Nanobody variants against a bacterial histidine triad nucleotide-binding protein

Target, bacterial histidine triad nucleotide-binding protein: MCVFCQIIKKQINSEIVYEDEKMMVIKDINPKAPVHLLLFPKRHIESLVTLRLKDRLLIEGLIWKAKSLAEEQGFASNGYKLVLNCGQGAGQVVPHLHLHLLSGADFSKWPV

Starting nanobody, numbered sequentially along the chain: EVQLVESGGGLVQAGGSLRLFCAASGFTDENDVDAWLRQAPGKRREWVALISKSGNTRYAKSVKDRFTISRDNAKNTVSLQMNSLKPEDTAIYFCAKISYSGLGSKISWGQGTQVTVSS

All structures and binding outcomes described here come from computation, not experiment.

1. S105G is predicted to bind far better than the starting nanobody. In CDR3, Ser105 hydrogen-bonds to the backbone of target Gly91 through both its hydroxyl and its main chain, and glycine keeps only the main-chain bond. Binder Leu103 gains packing against target Lys32 and Leu102, while binder Ile107 loses its contact with target Val93. Glycine's flexibility may let the loop seat Leu103 more fully. This mutant becomes the baseline.

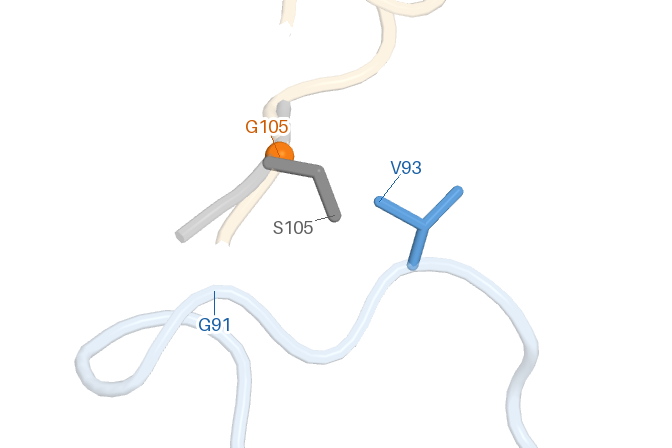
S105G is shown with the old side chain in gray, the new residue in orange, and target Gly91 and Val93 in blue. Each close-up shows one of several predicted models, with close polar atoms joined by dashes; a bond that most other predictions lack is treated as absent in the text.

2. Y59V leaves predicted binding essentially unchanged. This CDR2 residue holds target Asn13 through its main chain, and valine retains a hydrogen bond there while losing the backbone-to-backbone one. The aromatic ring therefore appears dispensable. The baseline keeps Tyr59.

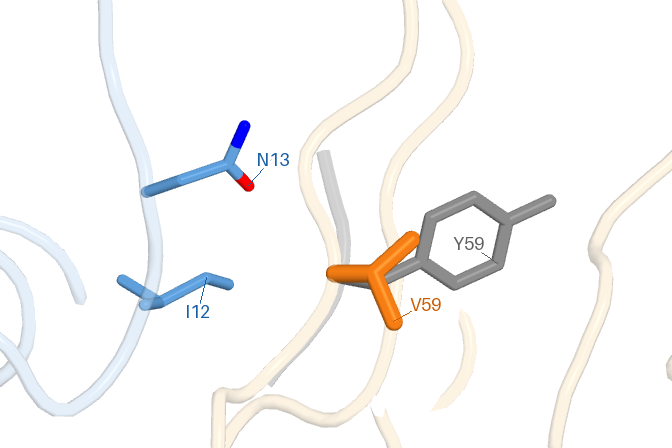
Y59V is shown beside target Ile12 and Asn13.

3. L50W/S52M makes the modelled interaction far weaker. In the baseline's CDR2, Leu50 grazes target Val3, Ile12 and Ile29, and Ser52 rests against target Ile29 and Asn30. The mutant cannot be placed reliably on the target. Larger side chains may crowd this surface, although the two effects cannot be separated.

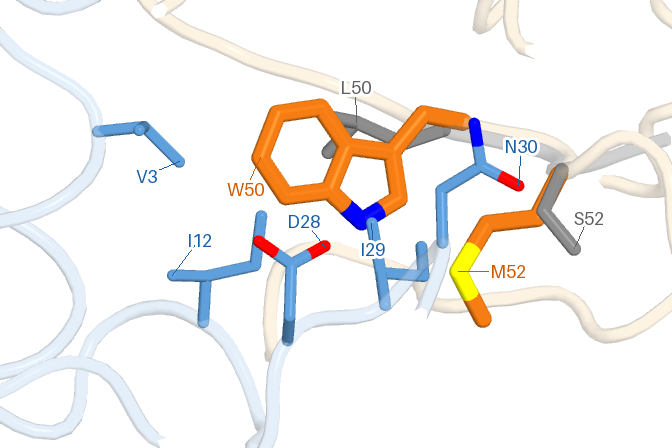
L50W/S52M is overlaid on the baseline pose, with target Val3, Ile12, Asp28, Ile29 and Asn30.

4. R58N/Y100I greatly underperforms the baseline in silico. Arg58 in CDR2 lies along target Ile12, Asn13, Ser14 and Ile29 and hydrogen-bonds to the backbone of target Lys27, while Tyr100 in CDR3 contacts target Lys32. No dependable binding mode emerges for the mutant. Losing the arginine's reach, the tyrosine's ring or both could be responsible.

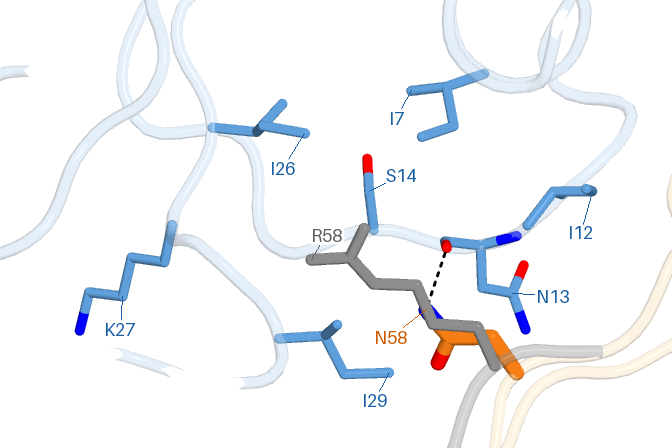
R58N is shown with target Ile7, Ile12, Asn13, Ser14, Ile26, Lys27 and Ile29.

5. Y100F is predicted to diminish binding. Phenylalanine lies against target Lys32 just as tyrosine does, so the contacts do not explain the decline. The hydroxyl may suit the polar surroundings of the lysine, and Tyr100 is retained.

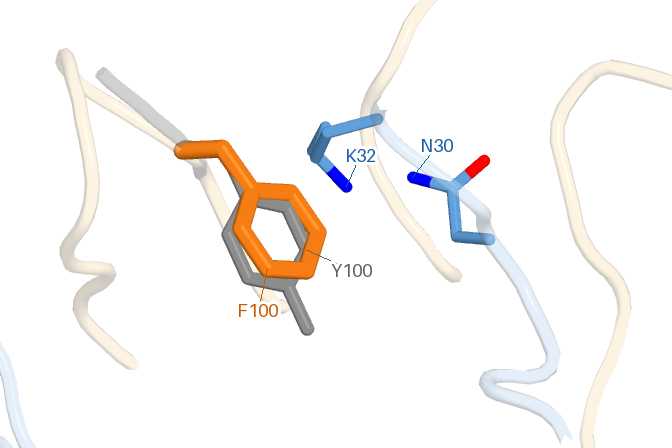
Y100F is shown near target Asn30 and Lys32.

6. With N56V, the modelled interaction gets weaker. The CDR2 asparagine hydrogen-bonds to the backbone of target Ile29, whereas valine only packs against that residue. Binder Arg58 also loses its contact with target Ile12 and its bond to target Lys27, and binder Tyr59 loses its backbone pairing with target Asn13. The cost may lie in a β-branched side chain disturbing these neighbours, more than in the bond lost at position 56.

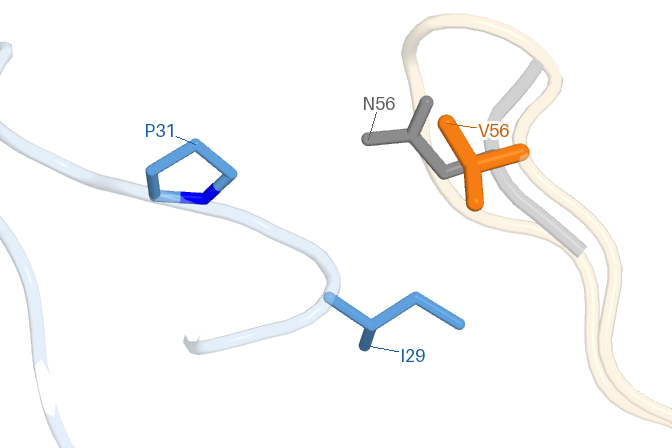
N56V is shown beside target Ile29 and Pro31.

7. L103F is predicted to bind worse than the baseline. Binder Leu103 nestles among target Lys32, Val83, Leu102 and Trp110. Phenylalanine keeps only the packing against Trp110, though its backbone bonds to target Asn85. This largely hydrophobic pocket seems to fit a branched aliphatic side chain better than a flat ring.

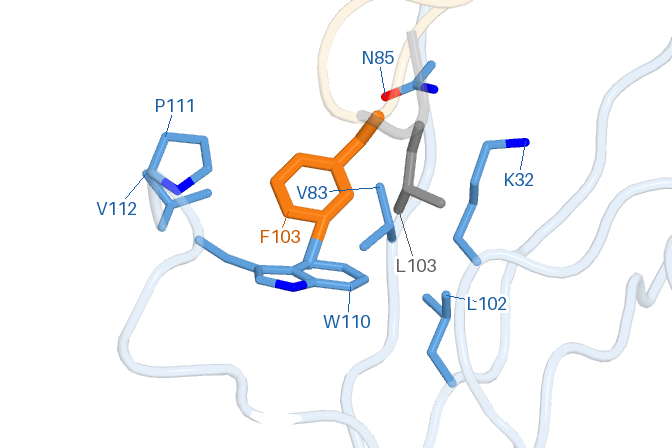
L103F is shown with target Lys32, Val83, Asn85, Leu102, Trp110, Pro111 and Val112.

8. L103N is predicted to diminish binding sharply. The mutant has no well-defined docked position, so its contacts cannot be assigned. Asparagine is close to leucine in size, which suggests that its polar amide is poorly suited to the nonpolar surface of target Val83, Leu102 and Trp110.

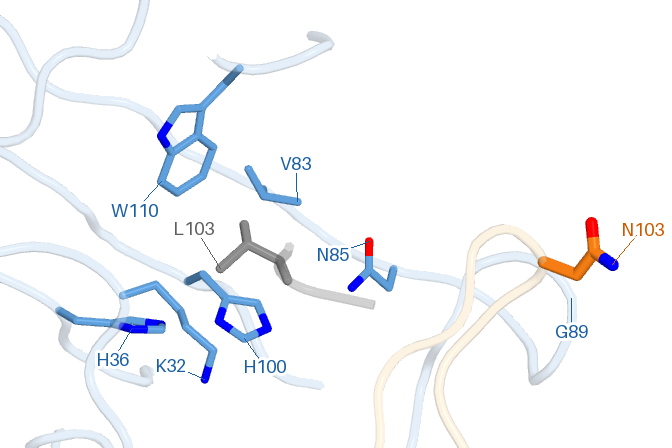
L103N is overlaid on the baseline pose, with target Lys32, His36, Val83, Asn85, Gly89, His100 and Trp110.

9. L50R/S52H underperforms by a wide margin in silico, and no reliable complex is obtained. Arginine would bring a charge near target Val3, Ile12 and Ile29, and histidine would put a ring where the small serine meets target Ile29 and Asn30. Either could disrupt the fit.

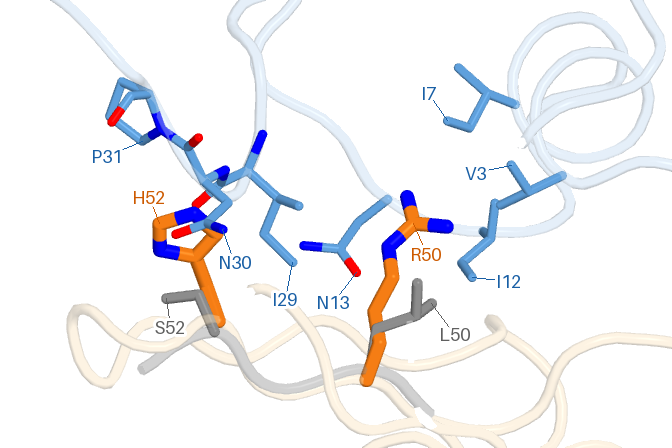
L50R/S52H is overlaid on the baseline pose, with target Val3, Ile7, Ile12, Asn13, Ile29, Asn30 and Pro31.

10. R58V is predicted to bind far worse. Valine still touches target Ile12 and Ile29, but gives up the packing against target Asn13 and Ser14 and the bond to target Lys27. Binder Lys53 gains a contact with target Asn30, but binder Ser52 loses one there, binder Asn56 loses its bond to target Ile29, and binder Tyr59 loses its backbone pairing with target Asn13. The long arginine thus appears to anchor much of CDR2.

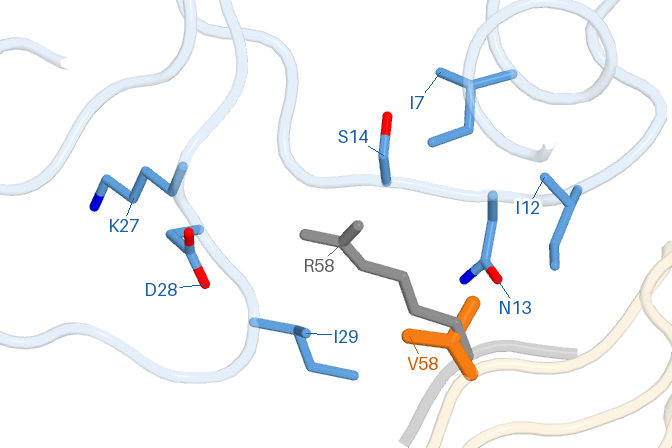
R58V is shown with target Ile7, Ile12, Asn13, Ser14, Lys27, Asp28 and Ile29.

11. V33W greatly weakens the modelled interaction. Val33 in CDR1 sits against target Asn30, and the tryptophan mutant finds no convincing placement. The indole is probably too large for the available space.

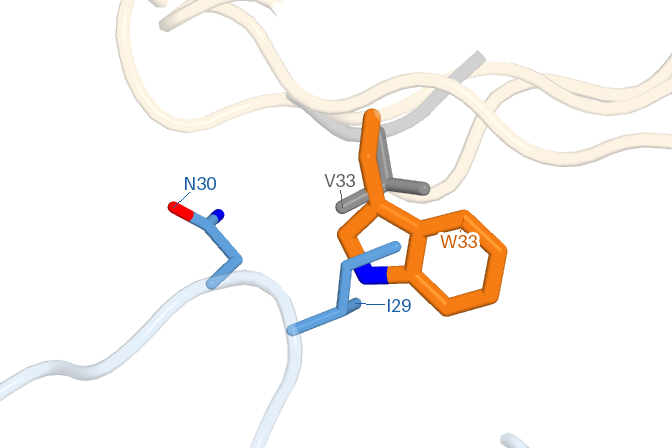
V33W is shown beside target Ile29 and Asn30.

12. Y59T/L103S is predicted to bind much worse. Binder Thr59 preserves the main-chain bonds to target Asn13, but binder Ser103 abandons the hydrophobic pocket and merely brushes target Gly89. New contacts join binder Asn31 to target Lys32 and binder Gly105 to target Gln88, while binder Arg45, Arg58 and Tyr100 lose contacts with target Met1, Asn13 and Lys32, respectively. Given the earlier single substitutions at these positions, removal of the leucine is the likelier cause.

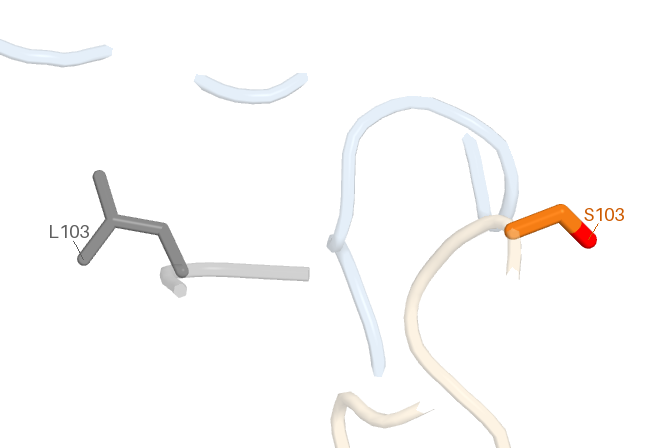
L103S is shown with the baseline binder overlaid on the new pose and no target residue close enough to draw.

13. For L50E/G102D, the modelled interaction is far weaker. In the baseline, Leu50 lightly contacts target Val3, Ile12 and Ile29, and Gly102 in CDR3 just reaches target Lys32. The mutant's orientation on the target is uncertain. A carboxylate beside the nonpolar patch is a plausible penalty, but Asp102 may also contribute.

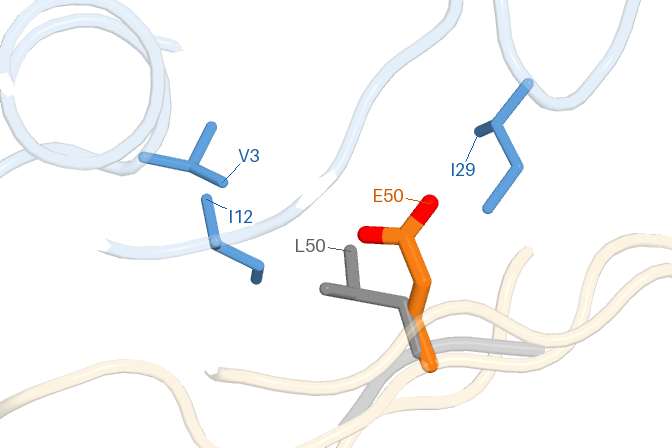
L50E is overlaid on the baseline pose, with target Val3, Ile12 and Ile29.

14. G104A is predicted to boost binding. Like glycine, alanine at this CDR3 position only skims target Asn85, Ala90 and Gly91. Elsewhere, binder Leu103 adds packing against target His100, and binder Ile107 returns to target Val93. At target Asn30, a hydrogen bond from binder Asp32 replaces contacts from binder Asn31 and Val33. The methyl group may act indirectly by steadying the loop. The baseline is now G104A/S105G.

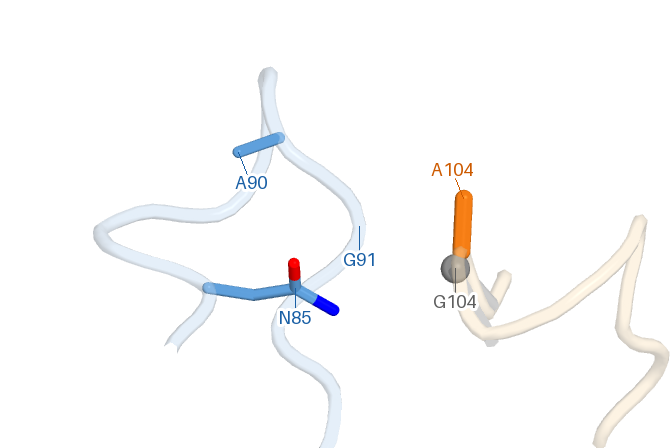
G104A is shown near target Asn85, Ala90 and Gly91.

15. Y59V/G102F outperforms this baseline in silico. Binder Val59 keeps the main-chain bond to target Asn13. Binder Phe102 packs against target Trp110 and Pro111, whereas glycine made only a glancing contact with target Lys32. Tryptophan and proline both offer good surfaces for an aromatic ring, and Y59V alone is neutral on the earlier baseline, so G102F probably supplies the gain. Both substitutions are carried forward.

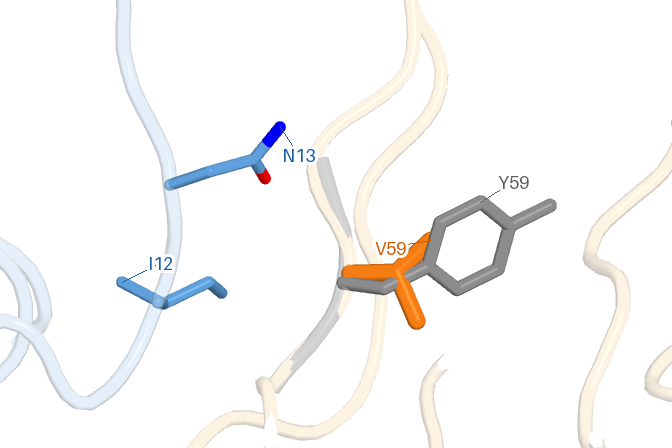
Y59V is shown with target Ile12 and Asn13.

16. N56R is predicted to bind about as well as the baseline. Arginine exchanges the hydrogen bond to target Ile29 for packing against target Pro31, and binder Leu50 loses its packing against target Val3. The asparagine's bond seems replaceable, perhaps because the new contact compensates. The substitution is not adopted.

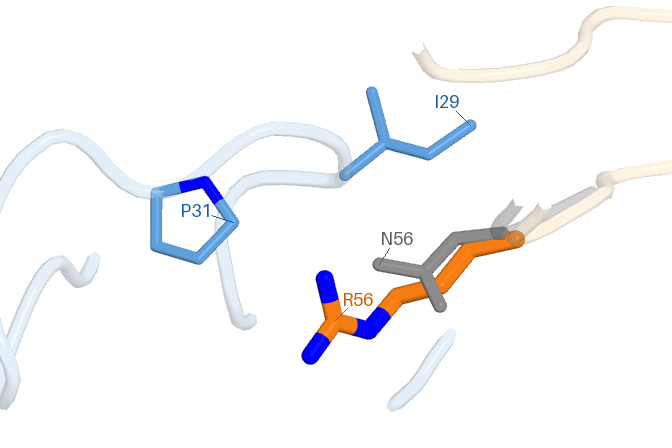
N56R is shown beside target Ile29 and Pro31.

17. A104S makes no appreciable difference to the modelled interaction. Both side chains have only marginal contact with target Ala90 and Gly91, and the hydroxyl gains no bond to the target. Either small residue may support the same loop shape, and the baseline keeps Ala104.

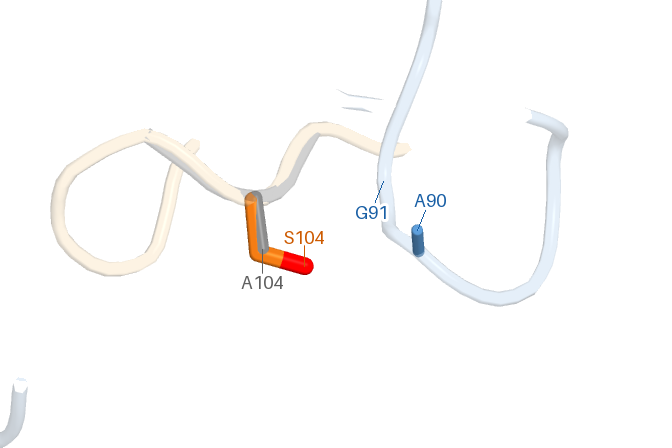
A104S is shown near target Ala90 and Gly91.

The best design overall is Y59V/G102F/G104A/S105G, which has a confidently modelled interface and is predicted to bind far better than the starting nanobody.

Final sequence: EVQLVESGGGLVQAGGSLRLFCAASGFTDENDVDAWLRQAPGKRREWVALISKSGNTRVAKSVKDRFTISRDNAKNTVSLQMNSLKPEDTAIYFCAKISYSFLAGKISWGQGTQVTVSS

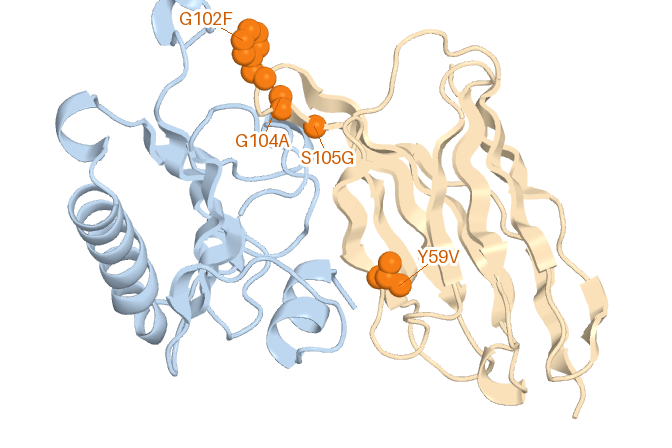
The whole final complex is shown with the target in pale blue, the binder in pale orange, and side chains that differ from the start as orange spheres.

The predictions favor a CDR3 that presents well-fitted hydrophobic side chains to this target. Leucine is the best residue tried at binder position 103, where it meets target Lys32, Val83, His100, Leu102 and Trp110. Phenylalanine at binder position 102 appears to extend this packing across target Trp110 and Pro111. Nearby in the loop, the preferences are glycine at 105, alanine or serine at 104, and tyrosine over phenylalanine at 100.

In CDR2, the predictions favor Arg58, which combines broad packing with a bond to the backbone of target Lys27. Binder position 56 accepts asparagine or arginine, and position 59, which bonds through its main chain, accepts tyrosine or valine. Framework Arg45, Trp47 and Lys61 engage the target's N-terminal region, and binder Ile98 and Ile107 contact target Val93, although none of these is tested by substitution. The binder changes to avoid, on the computed evidence, are polar or aromatic residues at 103, a shortened side chain at 58, valine at 56 and tryptophan at 33. Bulky or charged replacements around Leu50 and Ser52 also look unfavorable, though they are examined only in double mutants.